# A Phenylalanine Among Charges: A Nanobody Against YtxJ

The most distinctive feature of this site is a phenylalanine, Phe38, on a helix where most of the neighboring contact residues are charged: Glu31, Lys34, Glu35 and Glu39. A nonpolar ring and charges of both signs thus lie within one small patch. The target is YtxJ, a bacillithiol system redox-active protein from Bacteroidota, and the sequence shown may be one domain of it.

Target sequence: MKLFGSILGGTNKPENSSLSWQHLTDQLMLEELKEVSFEQPVMVYKHSTRCGISSMMLSRLERNYDLEQDALRCYFLDLIKYRNLSEQLAEAFGVRHESPQVMLIRNGKAVYHASHGDIDLTTIKEFLGL

The binder was a nanobody, numbered sequentially along the chain shown.

Starting design: QVQLVESGGGLVQAGGSLRLSCAASGFTDDMDYMHWYRQAPGKEREWVAAIRITTNRTHYADSVKGRFTISRDNAKNTVYLQMNSLKPEDTAVYYCNVESLDGIIPAGNYWGQGTQVTVSS

Predicted structure:
């Protein structure tokens, strides 16, 4: 039995993607990312596995990603599995929760966010001055 | 009745030094970060330095690394910015900013009135 979807797409990430996700899974990581944001820009992508728009935006972001490794530190948050972290993130940075959502964090503060169809790498790069 | 009062600004020649103070009072919540920001005429406010109260970790903008030092006196609830090797481009109003927590939840974001620093060439 062969699973063509698993061979061609289901188990394989884009091989030429430069995007490396660090998964947010606990409160300590949230506190640590605030410190990281003083040294390089941080992006947090809030993803819902129950939302087609979230999957579409994630795929578009990954496919188009072309930043150098040290330009942006990327975190991934699974909203279904880690709902409490999503709420804590929204409160910590004062950004109303939405799904999907991207947040940019610099110097311990949220400096930009976009949600749903507004999530776009070109806009993110412009905000970062890249 | 949270108050942040900056002091120590003034006029100084290029190459000189100043020490700014930010005295914090009226806080009932825990302080998380204390920051210095500055704003030159006609420019956006920019971040300068921060100290995290619980760890004493310090952070600096690239433009001031090696010249400025942020520190605190926990007994007086005061944060300092030692500014050495001052340049005309350091001329600005300097603001103290405090972020506070209720437990782990952000509770407040407070600003002082600012203190003028003028560096003559």
């Amino acid at each position: 039995m062969k699973l063509f979807g698993s061979i061609l797409g289901g188990t394989n990430k884009p091989e030429n993607s430069s995007l490396s996700w660090q998964h947010l899974t606990d409160q300590l990581m949230l506190e640590e990312l605030k410190e990281v944001s003083f040294e390089q820009p941080v992006m947090v992508y809030k993803h819902s596995t129950r939302c087609g728009i979230s999957s579409m935006m994630l795929s578009r972001l990954e496919r188009n990603y072309d930043l150098e490794q040290d330009a942006l530190r990327c975190y991934f948050l699974d909203l279904i599995k880690y709902r409490n972290l999503s709420e804590q993130l929204a409160e910590a940075f004062g950004v109303r929760h939405e799904s999907p959502q991207v947040m940019l964090i610099r110097n311990g503060k949220a400096v930009y966010h976009a949600s749903h169809g507004d999530i776009d790498l070109t806009t993110i790069k412009e905000f970062l001055g890249l | 009745q949270v108050q942040l009062v900056e002091s120590g600004g003034g006029l100084v020649q290029a190459g000189g030094s100043l020490r700014l103070s930010c005295a914090a009072s009226g806080f009932t919540d825990d302080m998380d970060y204390m920051h210095w920001y500055r704003q030159a005429p006609g420019k956006e406010r920019e971040w300068v330095a921060a100290i995290r109260i619980t760890t004493n970790r310090t952070h600096y903008a690239d433009s001031v690394k090696g010249r400025f030092t942020i520190s605190r006196d926990n007994a007086k609830n005061t944060v300092y910015l030692q500014m050495n090797s001052l340049k005309p481009e350091d001329t600005a109003v300097y603001y103290c900013n405090v972020e506070s927590l209720d437990g782990i939840i952000p509770a407040g974001n407070y600003w002082g009135q600012g203190t003028q620093v003028t560096v003559s060439s």

No binding was measured for anything described here; structures and outcomes alike are computed predictions.

In the starting model, target Phe38 was packed by binder Tyr33, His35, Trp47, Ala50 and His59. Around it, binder Asp32 paired with target Lys34, and binder Arg52 with target Glu31 and Glu35. On a neighboring strand, target Lys109 met binder Asn97 and Glu99 from the third binding loop (CDR3), while Pro106 of that loop rested on target Ala92. This was the working design at the outset.

## p.His35Gln + p.Arg52His + p.Pro106Val

There is reason to expect that p.His35Gln + p.Arg52His + p.Pro106Val made binding to the target weaker, so the working design stood. These swaps touched all three binding loops. His35 had covered Phe38 and Lys109, Arg52 had bridged Glu31 and Glu35, and Pro106 had met Ala92. The model could not place the candidate dependably, so no replacement contacts can be described. Loss of arginine's full charge may have contributed, but the three effects cannot be separated.

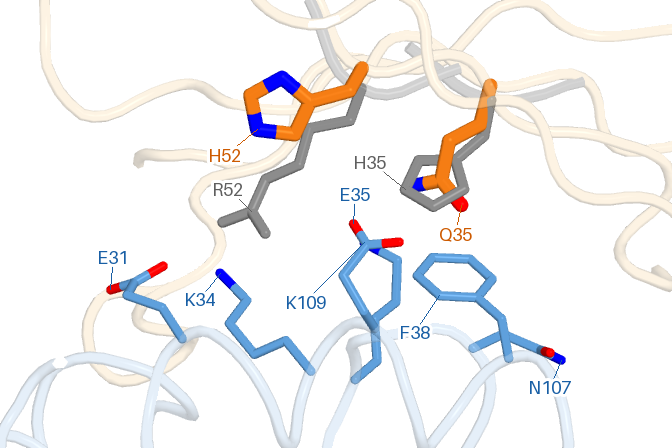
Close-up of p.His35Gln and p.Arg52His laid onto the earlier pose, with old side chains gray, new ones orange, and target residues including Glu31, Glu35, Phe38 and Lys109 blue. The close-ups each come from a single predicted structure, whose polar contacts are dashed; the text counts only contacts that most of the models share.

## p.Glu99Asp

The p.Glu99Asp variant is predicted to bind more strongly, by a large margin, and it became the working design. Residue 99 sits in CDR3, facing target Lys109. Glutamate had formed a salt bridge with that lysine, and aspartate, shorter but equally charged, formed one too. The contacts therefore do not explain the size of the gain; a better fit for the shorter side chain is only a possibility.

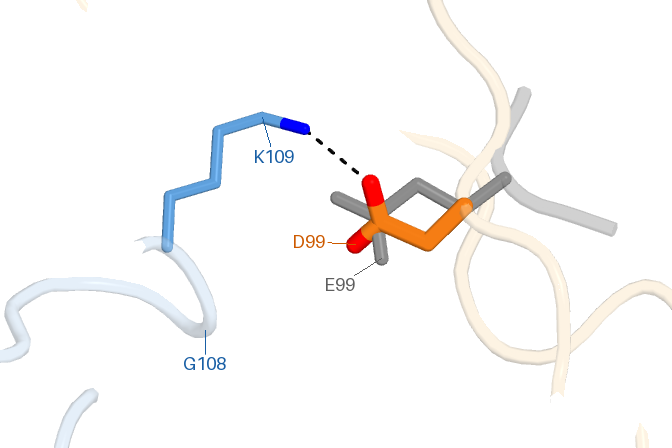
Close-up of p.Glu99Asp beside target Gly108 and Lys109.

## p.Asp32Gln

For the p.Asp32Gln variant, predicted affinity relative to the working design fell, and the swap was dropped. Asp32, in CDR1, had bridged target Lys34 while lying uncomfortably near the like-charged Glu31. Glutamine kept a hydrogen bond to Lys34 but carried no charge. That probably made it a weaker partner for the lysine, even with the repulsion from Glu31 removed.

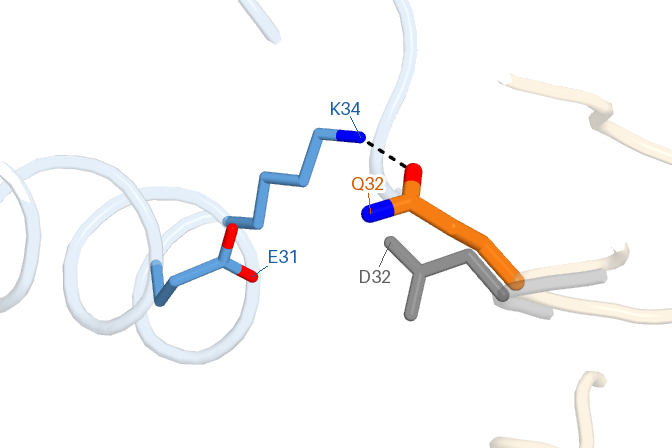
Close-up of p.Asp32Gln beside target Glu31 and Lys34.

## p.Arg52Lys

The modeled complex suggests that p.Arg52Lys, versus the working design, loosened binding to the target; arginine was retained. From CDR2, Arg52 had bridged both Glu31 and Glu35, despite the nearby positive charge of Lys34. Lysine kept the charge but only grazed Glu35, and binder Tyr33 lost its packing against that same glutamate. Positive charge alone was apparently not enough here.

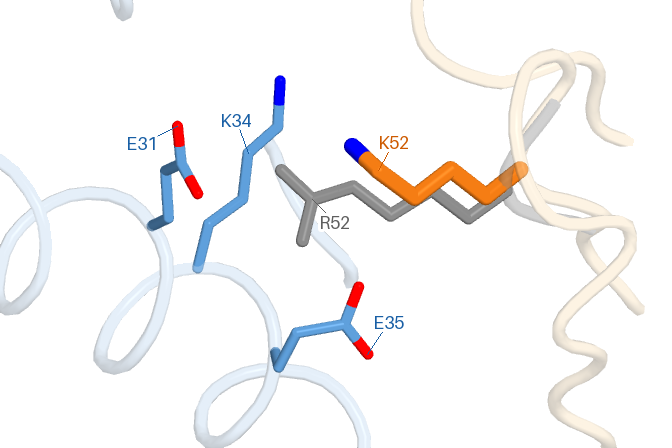
Close-up of p.Arg52Lys beside target Glu31, Lys34 and Glu35.

## p.Arg52Tyr

The p.Arg52Tyr variant is predicted to show much weaker binding than the working design, which was left unchanged. The swap replaced the same CDR2 arginine, with its bridges to Glu31 and Glu35, by a neutral aromatic residue. No reliable position emerged for the tyrosine. The likeliest reason for the loss is that its ring could not offer the positive charge that two glutamates call for.

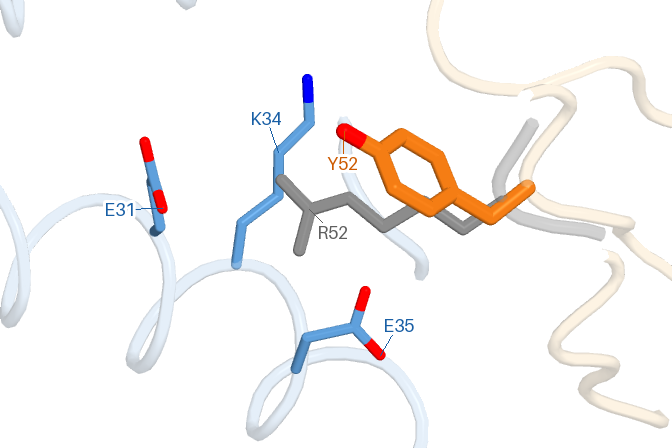
Close-up of p.Arg52Tyr beside target Glu31, Lys34 and Glu35.

## p.Asp32Ser

There is reason to expect that p.Asp32Ser made binding to the target weaker, and Asp32 was kept. Serine, small and neutral, held no lasting contact where aspartate had bridged Lys34. The rest of the interface shifted: binder Asp99 now paired with Lys34, and binder Leu101 packed against Glu31. These new contacts evidently did not make up for the charge lost from CDR1.

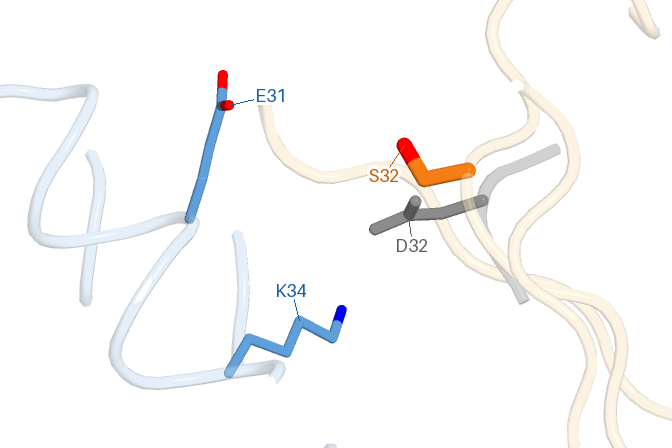
Close-up of p.Asp32Ser beside target Glu31 and Lys34.

## p.Leu101Arg

The p.Leu101Arg variant is predicted to bind more strongly, and it became the working design. Residue 101 lies in CDR3 at the edge of the interface. Leucine had only brushed target Lys34, and arginine only brushed target Ala92. Such slight contacts do not explain the gain. Arginine's positive charge might have suited the glutamates nearby, but the model showed no salt bridge to support that.

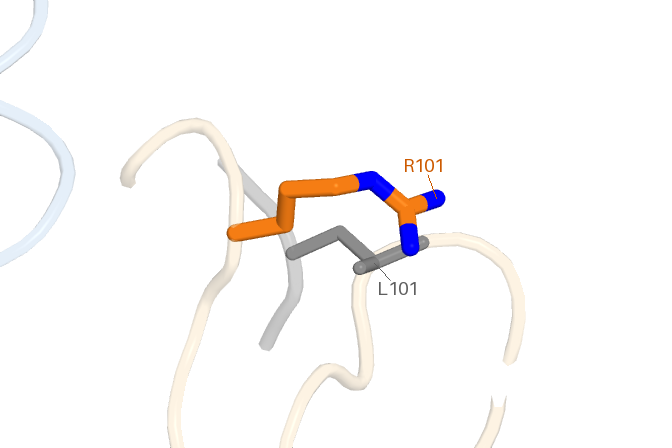
Close-up of p.Leu101Arg, with no target residue close enough to be drawn.

## p.Asp99Leu

For the p.Asp99Leu variant, predicted affinity relative to the working design fell steeply, and Asp99 stayed. This CDR3 aspartate had formed the salt bridge with target Lys109. Leucine has no charge to offer, and the model could not settle on a position for it. An oily side chain facing a lysine, in place of an opposite charge, is the probable cause.

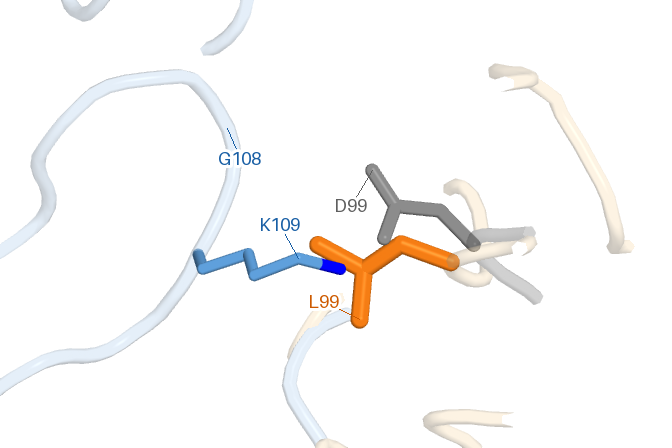
Close-up of p.Asp99Leu laid onto the earlier pose, beside target Gly108 and Lys109.

## p.Asn97Phe

The modeled complex suggests that p.Asn97Phe, versus the working design, greatly loosened binding to the target, and the swap went no further. Asn97, also in CDR3, had hydrogen-bonded to Lys109. Phenylalanine packed against that lysine instead, while the salt bridge from Asp99 and the packing from framework Tyr37 both disappeared. Binder Arg101 gained a bridge to Glu31, but this did not offset the damage. The bulky ring probably displaced its neighbors.

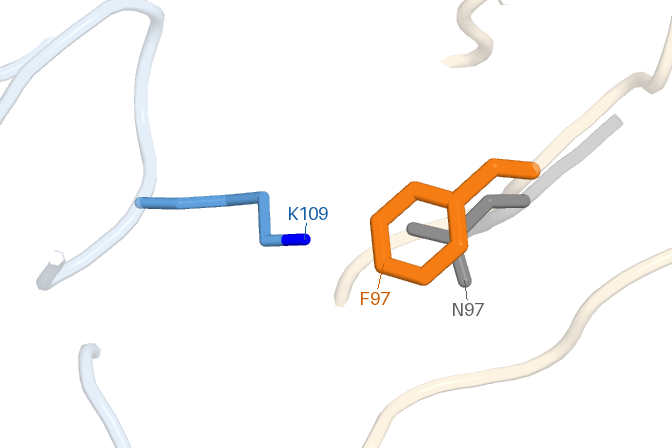
Close-up of p.Asn97Phe beside target Lys109.

## p.Asn97Leu

The p.Asn97Leu variant is predicted to show weaker binding than the working design, so asparagine remained. Leucine, like phenylalanine at this position, exchanged the hydrogen bond to Lys109 for nonpolar packing. The predicted loss was smaller this time, and the neighboring contacts held. Taken together, the two swaps suggest that Lys109 is better met here by a polar group.

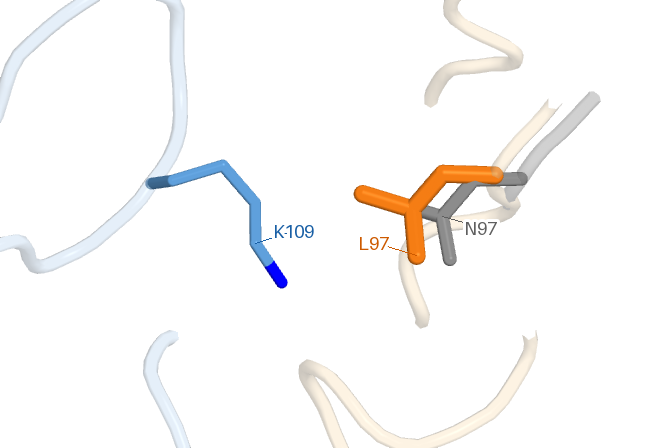
Close-up of p.Asn97Leu beside target Lys109.

## p.Asp32Asn

There is reason to expect that p.Asp32Asn made binding to the target weaker, and the working design was unchanged. Asparagine is close to aspartate in size but neutral. It merely skimmed Glu31 and Lys34, and the salt bridge was gone. With glutamine and serine also predicted to be worse here, the negative charge itself looks like the feature that matters.

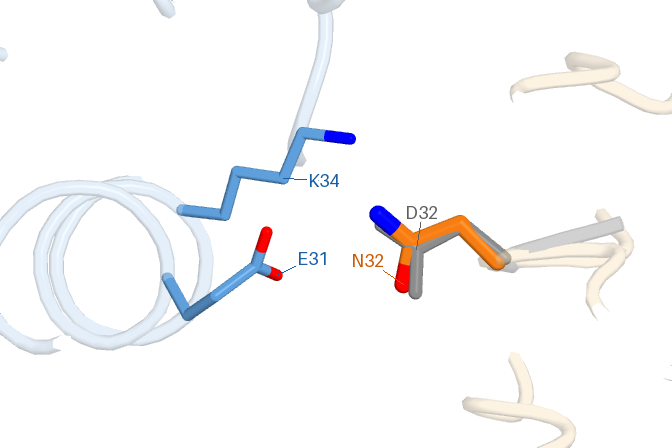
Close-up of p.Asp32Asn beside target Glu31 and Lys34.

## p.Tyr33Asn

The p.Tyr33Asn variant is predicted to bind far less strongly, and Tyr33 was retained. This CDR1 tyrosine had packed on Lys34, Glu35 and Phe38 while hydrogen-bonding to Glu35. Asparagine is polar but has no ring, and the candidate's placement was too uncertain to interpret. Loss of the aromatic surface over Phe38 is a reasonable explanation.

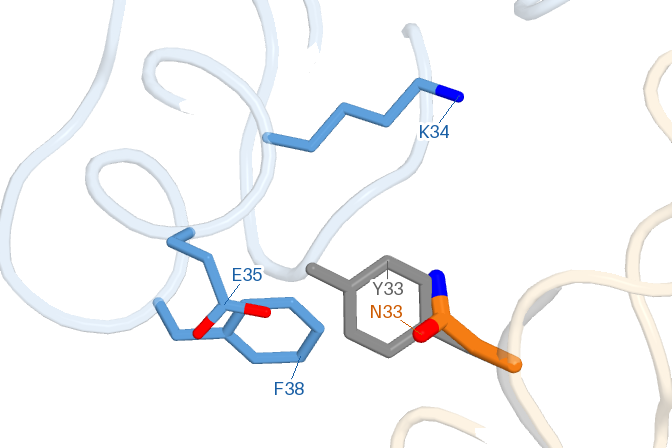
Close-up of p.Tyr33Asn laid onto the earlier pose, beside target Lys34, Glu35 and Phe38.

## p.Asp32Tyr + p.Arg57Ile + p.Asp99Glu

For the p.Asp32Tyr + p.Arg57Ile + p.Asp99Glu variant, predicted affinity relative to the working design fell sharply, and none of the swaps was kept. Before the change, three salt bridges were at stake: Asp32 with Lys34, Arg57 of CDR2 with Glu35, and Asp99 with Lys109. The model gave no trustworthy arrangement afterward. Two of the swaps removed charges, a likely source of trouble, though the blame cannot be divided.

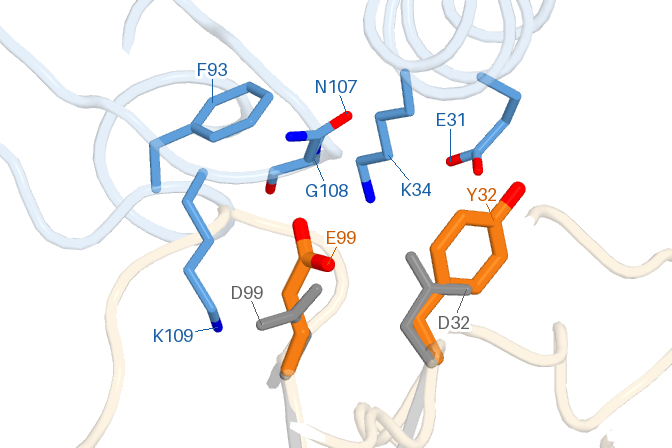
Close-up of p.Asp32Tyr and p.Asp99Glu laid onto the earlier pose, with target residues including Glu31, Lys34 and Lys109.

## p.Tyr33Glu + p.Arg57Tyr + p.Gly103Leu

The modeled complex suggests that p.Tyr33Glu + p.Arg57Tyr + p.Gly103Leu, versus the working design, loosened binding to the target severely; the candidate was set aside. Tyr33 had covered Phe38 and Arg57 had bridged Glu35, while Gly103 in CDR3 had scarcely met Glu91. The new contacts could not be resolved. Glutamate at 33 would bring negative charge toward Glu35, a plausible but unisolated cause.

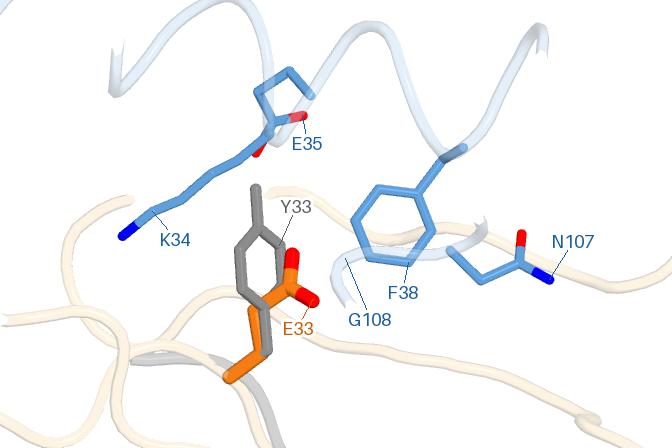
Close-up of p.Tyr33Glu laid onto the earlier pose, with target residues including Lys34, Glu35 and Phe38.

## p.Arg57Thr + p.Asp102Ser + p.Ala107Leu

The p.Arg57Thr + p.Asp102Ser + p.Ala107Leu variant is predicted to show binding on par with the working design, which was not replaced. Threonine gave up Arg57's salt bridge and only grazed Glu35. In CDR3, residue 102 kept its faint touch on Glu91, and residue 107 made no stable contact before or after. The Arg57 bridge may therefore contribute little, unless a companion swap masked its loss.

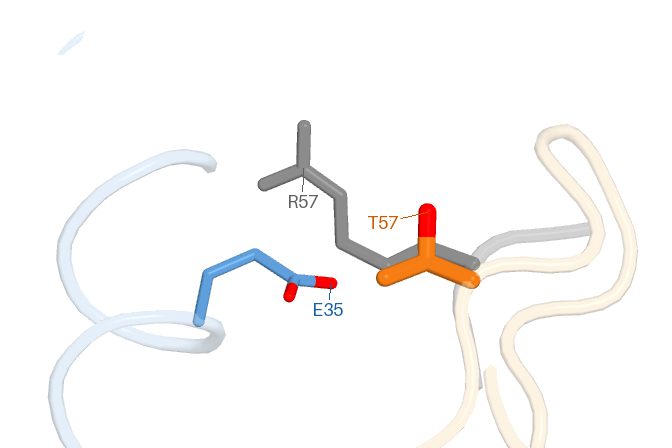
Close-up of p.Arg57Thr beside target Glu35.

## p.Met31Ile + p.Ser100Thr + p.Arg101Tyr

There is reason to expect that p.Met31Ile + p.Ser100Thr + p.Arg101Tyr made binding to the target weaker, and the trio was not adopted. Residue 31, in CDR1, had no stable contact with either side chain. In CDR3, Ser100 and Arg101 had each lightly touched Ala92, and their replacements did not. Losing the arginine's charge may have mattered, but contacts this slight settle little.

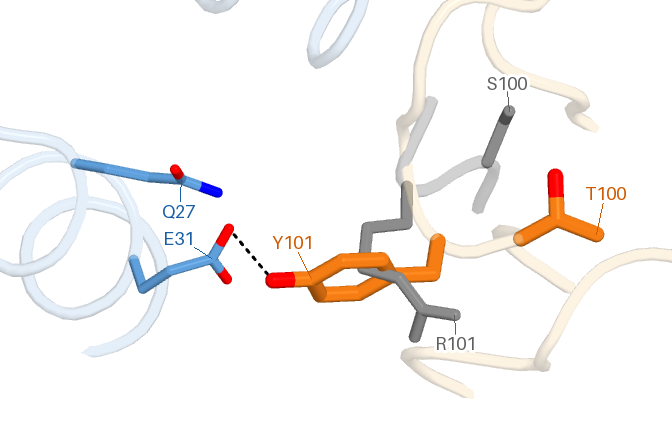
Close-up of p.Ser100Thr and p.Arg101Tyr beside target Gln27 and Glu31.

## p.Thr54Ser + p.Asp102His + p.Ala107Phe

The p.Thr54Ser + p.Asp102His + p.Ala107Phe variant is predicted to bind more strongly, and it became the working design. Residue 54, in CDR2, stayed out of contact, and residue 102 still only grazed Glu91. The visible change was at 107, where phenylalanine packed on target Ala92, Phe93 and Gly94. Arg101 also now bridged Glu31, though close to Lys34. The added aromatic surface is a likely contributor, but the swaps were not tested apart.

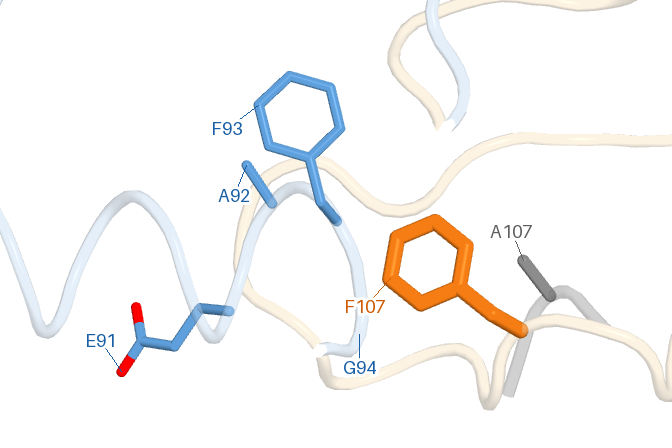
Close-up of p.Ala107Phe beside target Glu91, Ala92, Phe93 and Gly94.

## The Best Design

That last candidate was the overall best, predicted to bind far more strongly than the starting design. Relative to that start, it carried p.Thr54Ser + p.Glu99Asp + p.Leu101Arg + p.Asp102His + p.Ala107Phe.

Final design: QVQLVESGGGLVQAGGSLRLSCAASGFTDDMDYMHWYRQAPGKEREWVAAIRISTNRTHYADSVKGRFTISRDNAKNTVYLQMNSLKPEDTAVYYCNVDSRHGIIPFGNYWGQGTQVTVSS

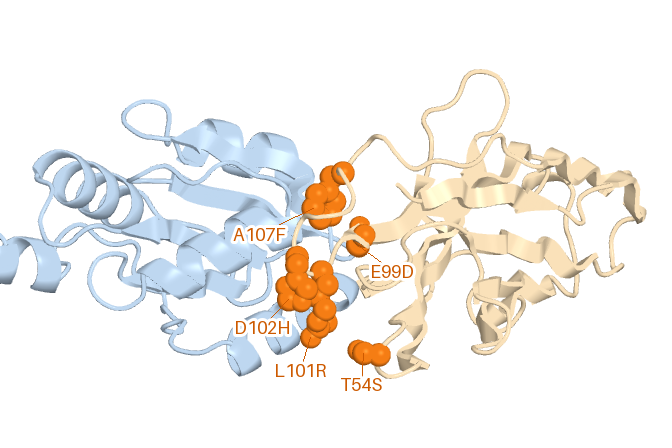
The whole final complex, with the target pale blue, the binder pale orange, and the side chains that differ from the start shown as orange spheres.

## What This Target Wants from a Binder

The predictions favored an aromatic center with matched charges around it. Over Phe38, they favored tyrosine at binder position 33; asparagine was far worse, and glutamate failed in company. His35, Trp47, Ala50 and His59 completed that cover, though only His35 was ever changed, and never alone.

Lys34 called for aspartate at 32, since every neutral replacement tried singly was predicted to be worse. Glu31 and Glu35 called for arginine at 52, where lysine fell short and tyrosine fell further. Arginine at 57 also bridged Glu35, but seemed more dispensable.

Lys109 favored asparagine at 97 and a short acidic residue at 99. Greasy side chains at either position were predicted to hurt. At the periphery, arginine was preferred to leucine at 101, and phenylalanine at 107 looked promising against Ala92, Phe93 and Gly94, although its benefit was never isolated.

What the predictions warned against was neutralizing the charges at 32, 52 or 99, or putting a nonpolar group where Lys109 expects a polar or acidic one.